User: The target is a nucleotidyltransferase family protein from an unclassified Oleiphilus: MPVRPTFKGQPFGLSPDYVQVIAGIVYAVPSVEKAVIFGSRVKGNFHKGSDVDIALYGDLDYSTVSHIQYQLNEETKIPLFFDVVAYSLLENDALKEHIDRVGQLVPGQNS

The starting antibody Fv, numbered sequentially along each chain, is: VH: EVQLLESGGDLIQPGGSLRLSCAASGVDIGLYSMSWVRQAPGKGLEWVSIILKDGLLFYADSVKGRFTISRDNSKNTLYLQMHSLRAEDTAVYYCARQLSMRGVEVWGKGTTVTVSS VL: DIVMTQSPSFLSASVGDRVTITCRASQGIYRYLAWYQQKPGKAPKLLIQAAEILESGVPSRFSGSGSGTEFTLTISSLQPEDFATYYCQQSRNFPFTFGQGTKVEIK

Structure prediction before any mutation:
């Protein structure tokens, strides 16, 4: 089983400043109960430019998820792409199982 | 390293049915958006269908109602079920790993479908 | 559907030339544009994602720019292996439409 990677002691290979910006955006939305990072950033097979995969929990619709994704991709100075899904809207059991197994909490909220 | 290998292309008469397969290695396709892109002889690229990582499906209007995209995660295989085939469906069909909102990162080798009387 | 229009459709050039291909979208697509290279009998190959991000392993003579509706692919000094057909593709809205292609041939 691969060890969760760090880059210079940084979770997900992301600077603390980036993690703060991510948390500020996702947790500013009241219906977001918690957010986790999943995919390559938690499996240890990522590179510096890898996407940041985020799953949001809560009573969410696609419009809200799209807006959060837009903010992360277009309204920050983070030079990365974010792929955002709502856990409750997933129709892919393999992805649900992956997120359940490996998802790592985005800090900054007690959700 | 990620490899995508299509199969199932054949010569078939109009109105026929065919199922294309795309065997993946080096990647778990259940965790990614996957698409089909086709190219008619001597023509440009045409997007056909996508299955998003969240499970949503989308189709080009030219194939909607006739083609069905699916995947079998236990076999790490993407499918395109084609019905009511027409001459204009003649093309090389590529399996593709789609980067969400940024394009196709990995292409397969292609499999040829010819629809002719 | 978002229509992607490439220009020129056909281009004849010599080794060493600077080549510029443009791609126009019928509506705003932000930076959600990719460029591909395709050689005869081969699958396409991703060159540039997100309008300007060079894919790993792609030579630095390739560059992309643009946002909104107008995009360019530039080859700063054309090499023999660059004679191919180039496609743009938007990924803002389904269907993810391609441009019609630009064939670059040796003069």

Expert: All structures and outcomes here are computed predictions, not measurements.

User: The first step changes light-chain Y to D at position 30 and R to N at position 31. What happens?

Expert: Y30 rests on target Y70, while R31 salt-bridges target E74, hydrogen-bonds to the target N73 backbone and touches target F81. The variant scores far below the start and has no reliable placement. Trading a positive charge for a negative one near E74 is a plausible cause.

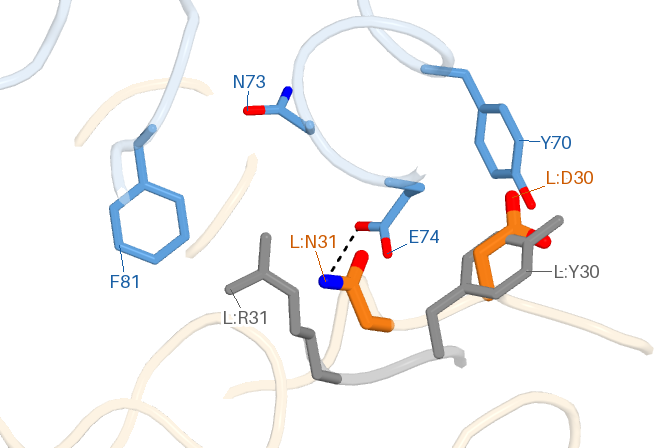
Light-chain Y to D at position 30 and R to N at 31 near target Y70, N73, E74 and F81, with old side chains gray, new ones orange and target residues blue. Each close-up shows one of several predicted models, with close polar atoms joined by dashes; only those that persist from model to model count as bonds in the text.

User: What about heavy-chain G to A at position 30 and S to H at position 33?

Expert: G30 makes a backbone hydrogen bond to target N92, and S33 has no consistent contact. The modelled interaction gets much stronger, so both mutations are kept. A30 retains the bond, H33 lies against target D83 and hydrogen-bonds to it, and heavy-chain N73 gains a bond to N92. Histidine's longer reach may help, though this step cannot divide the credit.

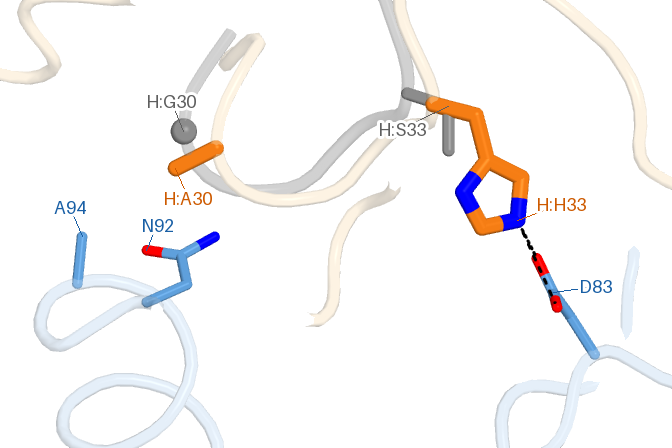
Heavy-chain G to A at position 30 and S to H at 33, with target D83, N92 and A94.

User: And heavy-chain S to I at position 100?

Expert: S100 only grazes target Q69 and D83. The variant scores level with the best design so far and is not kept. Isoleucine engages them no further.

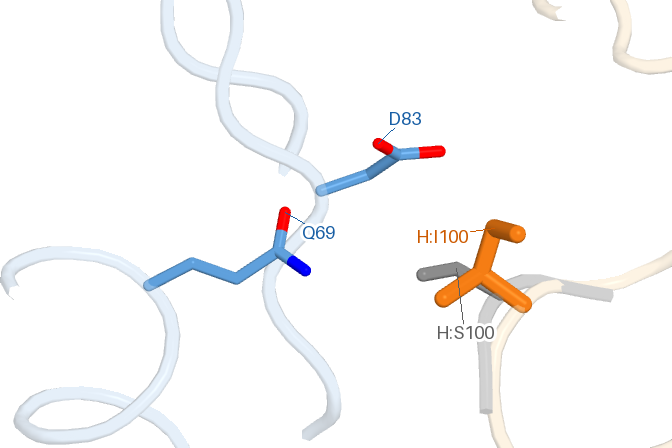
Heavy-chain S to I at position 100, with target Q69 and D83.

User: Next come heavy-chain K to L at position 53 and G to A at position 55.

Expert: K53 salt-bridges target D53 and D83, lies against V85 and L95, and makes a backbone hydrogen bond to N92. G55 skims target E91. The pair underperforms badly in silico. Leucine keeps only the hydrophobic contacts, and heavy-chain D54 loses its backbone bond to E91. Leaving two aspartates without their lysine probably costs most.

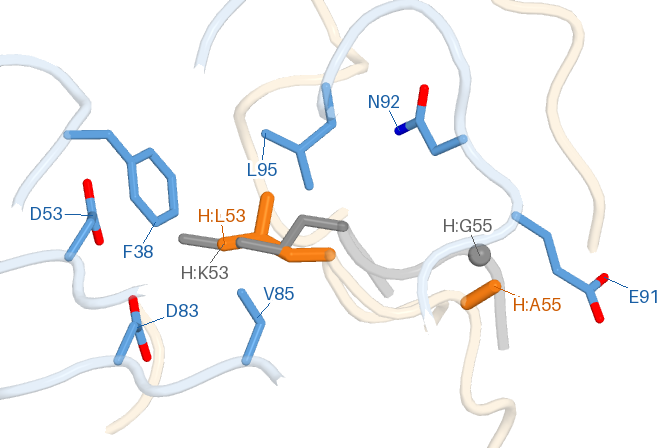
Heavy-chain K to L at position 53 and G to A at 55, with target D53, D83, V85, E91 and L95.

User: How does heavy-chain R to N at position 102 fare?

Expert: R102 salt-bridges target D51 and leans on F81. The modelled interaction gets weaker. Asparagine still touches F81 but cannot form the salt bridge, which suggests the charge matters. Light-chain contacts around target E74 also rearrange.

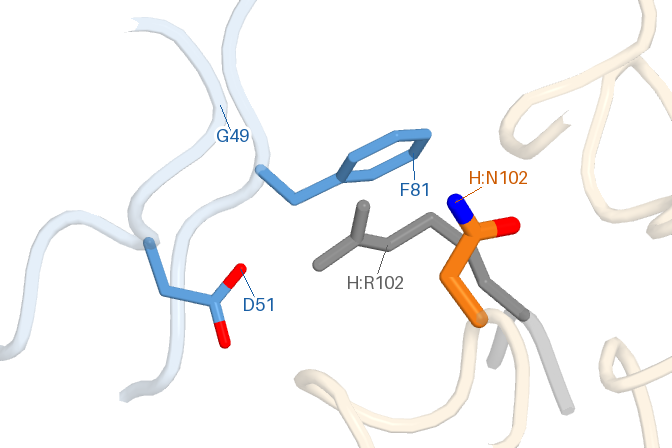
Heavy-chain R to N at position 102, with target D51 and F81.

User: What of heavy-chain H to S at position 33 with L to I at position 57?

Expert: H33 hydrogen-bonds to target D83, while L57 has no lasting contact. This scores below the best design so far. Neither new residue holds a contact, so the lost histidine is the likelier cause.

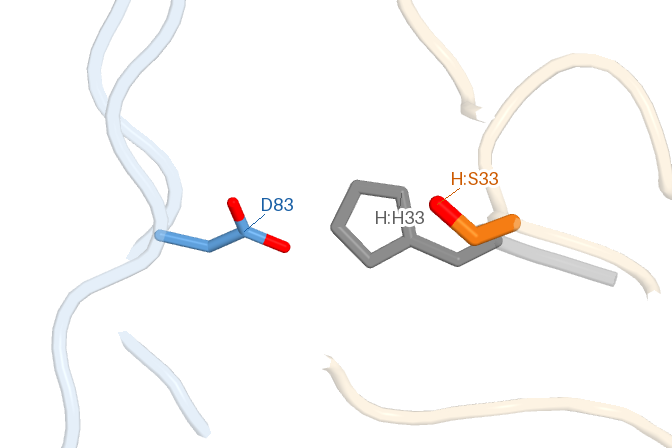
Heavy-chain H to S at position 33, with target D83.

User: Suppose we take heavy-chain S to D at position 100 and light-chain A to L at position 50.

Expert: S100 sits at the fringe of target Q69 and D83, and A50 nestles against target F81. The modelled interaction gets much weaker. D100 bonds to Q69 and touches F81, but brings a negative charge close to D83. L50 hardly meets F81, and light-chain R31 loses that ring. Repulsion, crowding or both could be responsible.

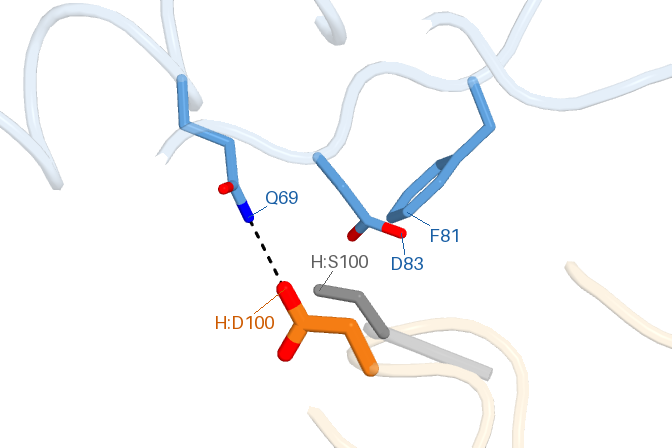
Heavy-chain S to D at position 100, with target Q69, F81 and D83.

User: And heavy-chain L to N at position 31 with R to Y at position 102?

Expert: L31 lies against target H98, and R102 engages target D51 and F81. The variant scores far lower, with no dependable pose. It gives up a hydrophobic contact and a charge together, and either may contribute.

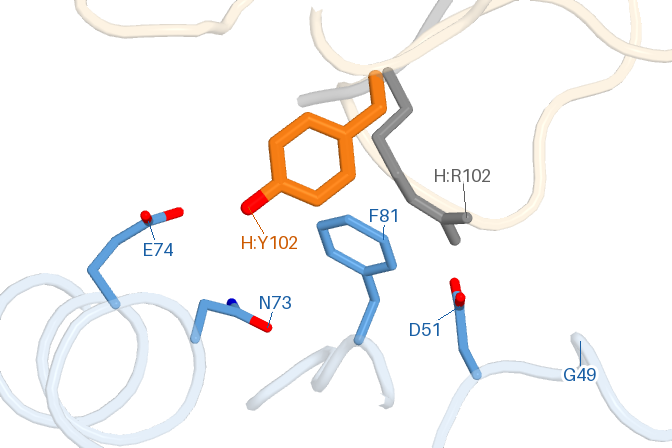
Heavy-chain R to Y at position 102, overlaid on the earlier design's pose, with target D51 and F81.

User: What does heavy-chain A to R at position 30 do?

Expert: A30 bonds to target N92 through the backbone. The mutation underperforms in silico. Arginine keeps that bond and reaches target A94, but heavy-chain N73 loses its bond to N92, perhaps disturbed by the extra bulk.

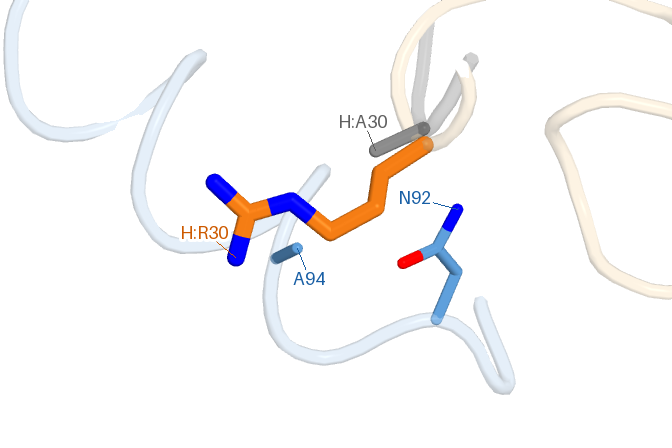
Heavy-chain A to R at position 30, with target N92 and A94.

User: Now heavy-chain R to T at position 102 and light-chain Y to R at position 30?

Expert: R102 holds target D51 and F81, and Y30 contacts target Y70. The result falls far below the best design so far. Light-chain R30 gains a salt bridge and a backbone bond with target E74, but T102 keeps only F81, and heavy-chain D54 loses its bond to target E91. The new charge pair apparently cannot offset the losses.

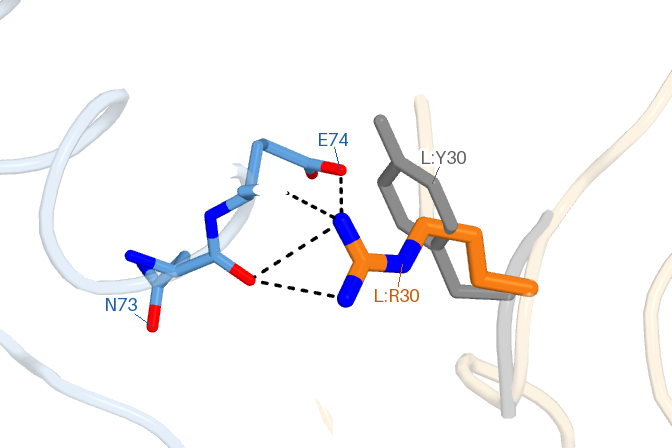
Light-chain Y to R at position 30, with the old binder overlaid on the new pose, near target N73 and E74.

User: How about heavy-chain L to V at position 56?

Expert: L56 rests on target Y62. The modelled interaction is essentially unchanged, and leucine stays. Valine seems large enough to preserve the contact.

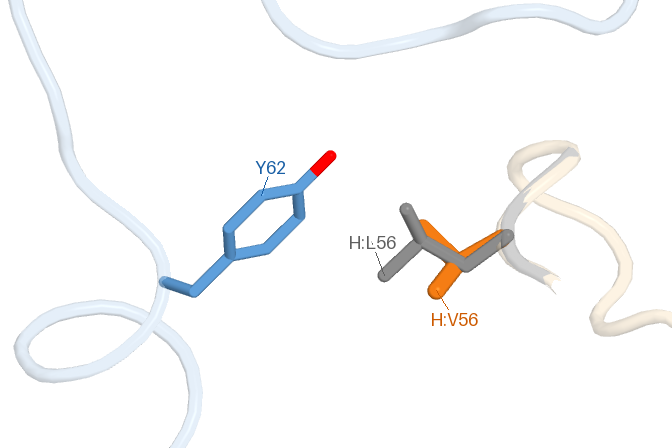
Heavy-chain L to V at position 56, with target Y62.

User: What follows from heavy-chain L to R at position 31 and G to R at position 55?

Expert: L31 contacts target H98, and G55 brushes target E91. The pair underperforms severely in silico, and its placement is uncertain. Arginine at 31 may sit poorly near target K43 and R101, but the one at 55 could also be responsible.

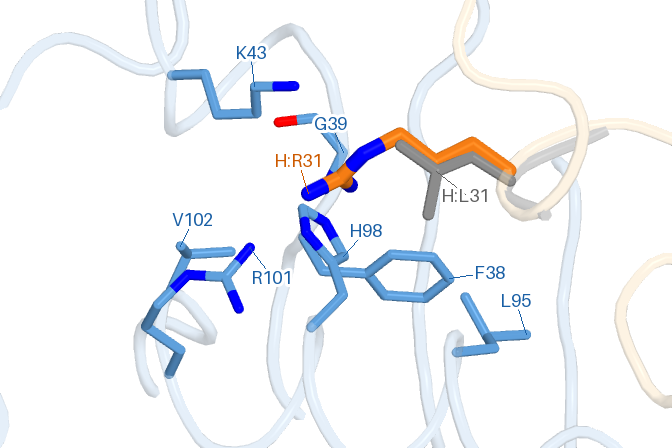
Heavy-chain L to R at position 31, overlaid on the earlier design's pose, with target K43, L95, H98 and R101.

User: Next are heavy-chain M to Q at position 101 and light-chain Y to L at position 30.

Expert: M101 grazes target Q69 and N73, and Y30 lies on target Y70. This scores above the best design so far, and both mutations carry forward. Q101 only skims Q69, while L30 settles against target E74. Glutamine may suit this polar edge, but the contacts do not clearly explain the gain.

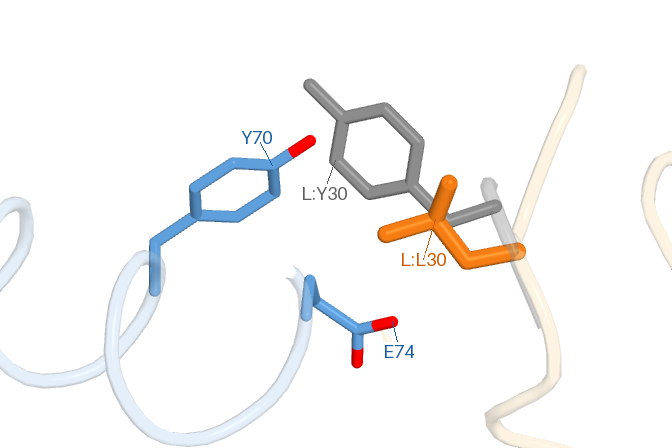
Light-chain Y to L at position 30, with target Y70 and E74.

User: And heavy-chain L to R at position 56?

Expert: L56 still touches target Y62. The mutation outperforms leucine in silico and is kept. Arginine contacts the same tyrosine, and its flat, charged tip may interact favorably with the ring.

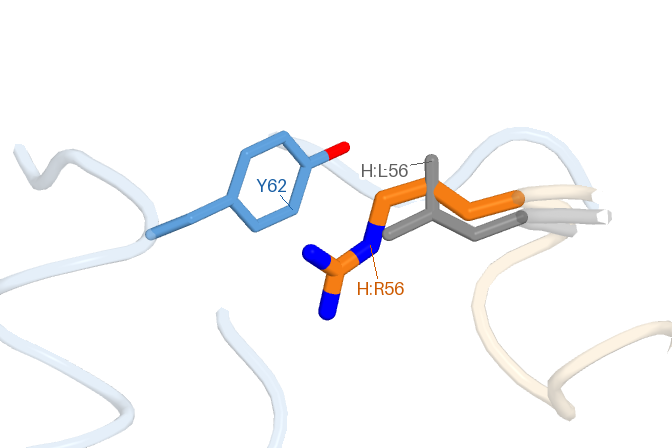
Heavy-chain L to R at position 56, with target Y62.

User: What about heavy-chain R to S at position 56?

Expert: R56 lies against target Y62. The modelled interaction gets weaker. Serine scarcely reaches the ring, which valine, leucine and arginine all contact, so it is probably too small.

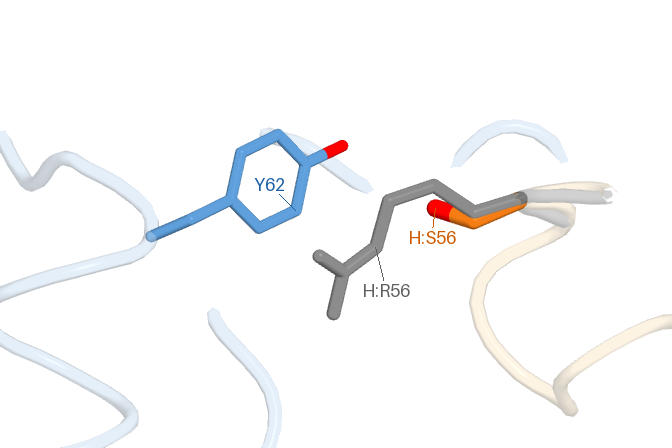
Heavy-chain R to S at position 56, with target Y62.

User: Then heavy-chain G to H at position 55 and S to F at position 100?

Expert: G55 skims target E91, and S100 now hydrogen-bonds to target Q69. The variant scores below the best design so far. H55 lies against E91 and bonds to its backbone, but F100 loses the Q69 bond. That loss, or giving up glycine's flexibility, may outweigh the new contact.

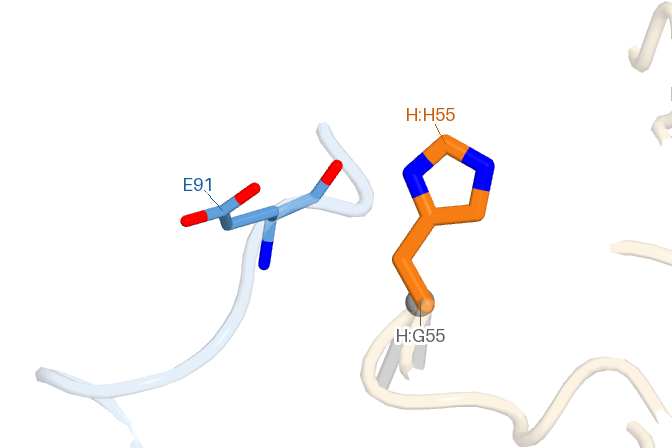
Heavy-chain G to H at position 55, with target E91.

User: How does heavy-chain Q to N at position 101 compare?

Expert: Q101 lightly touches target Q69 and N73. The two score about equally, so glutamine stays. Asparagine adds a hydrogen bond to Q69, which may merely replace one with water.

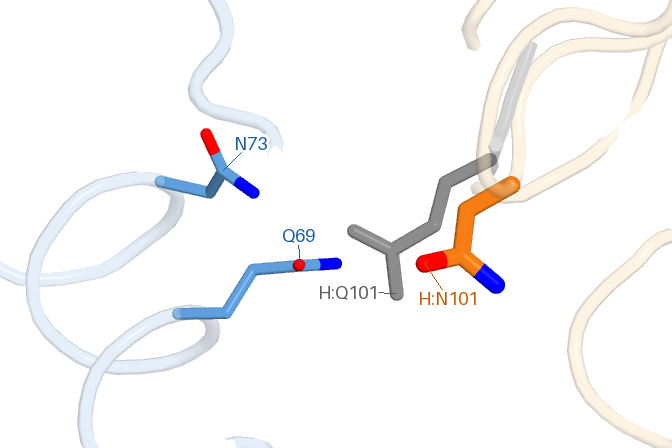
Heavy-chain Q to N at position 101, with target Q69 and N73.

User: And light-chain R to D at position 31 with Y to S at position 32?

Expert: R31 engages target N73, E74 and F81, while Y32 lies against E74 and hydrogen-bonds to it. The modelled interaction gets far weaker. D31 places a like charge near E74 and S32 loses contact, so repulsion probably compounds the loss of both partners.

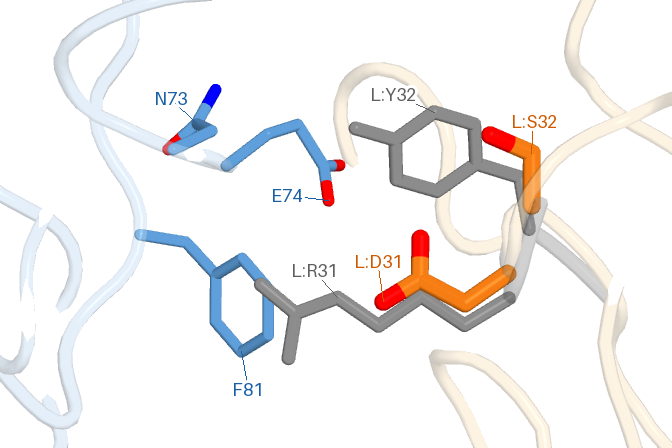
Light-chain R to D at position 31 and Y to S at 32, with target N73, E74 and F81.

User: Which design is best overall?

Expert: The one with heavy-chain A30, H33, R56 and Q101 and light-chain L30. It scores far above the start, with a confidently predicted interface in which L30 rests on target Y70. Its sequence is: VH: EVQLLESGGDLIQPGGSLRLSCAASGVDIALYHMSWVRQAPGKGLEWVSIILKDGRLFYADSVKGRFTISRDNSKNTLYLQMHSLRAEDTAVYYCARQLSQRGVEVWGKGTTVTVSS VL: DIVMTQSPSFLSASVGDRVTITCRASQGILRYLAWYQQKPGKAPKLLIQAAEILESGVPSRFSGSGSGTEFTLTISSLQPEDFATYYCQQSRNFPFTFGQGTKVEIK

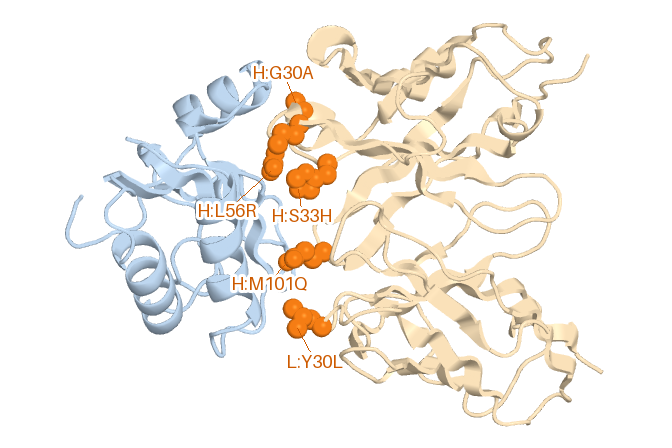
The final complex, with the target pale blue, the binder pale orange and side chains that differ from the start as orange spheres.

User: What does this target want from a binder?

Expert: The predictions favor positive charges facing its acidic residues: heavy-chain K53 at target D53 and D83, heavy-chain R102 at target D51, and light-chain R31 at target E74. Hydrogen-bonding rings support them, with heavy-chain H33 at D83 and light-chain Y32 at E74.

They also favor arginine at heavy-chain 56 against target Y62 and a small residue at heavy-chain 30 near target N92. Heavy-chain L31 against target H98 and light-chain A50 against target F81 look worth keeping, though each is only mutated alongside another residue.

The predictions disfavor removing those salt bridges, placing acidic side chains near target D83 or E74, and shrinking heavy-chain 56 to serine. An added hydrogen bond alone does not guarantee a stronger modelled interaction.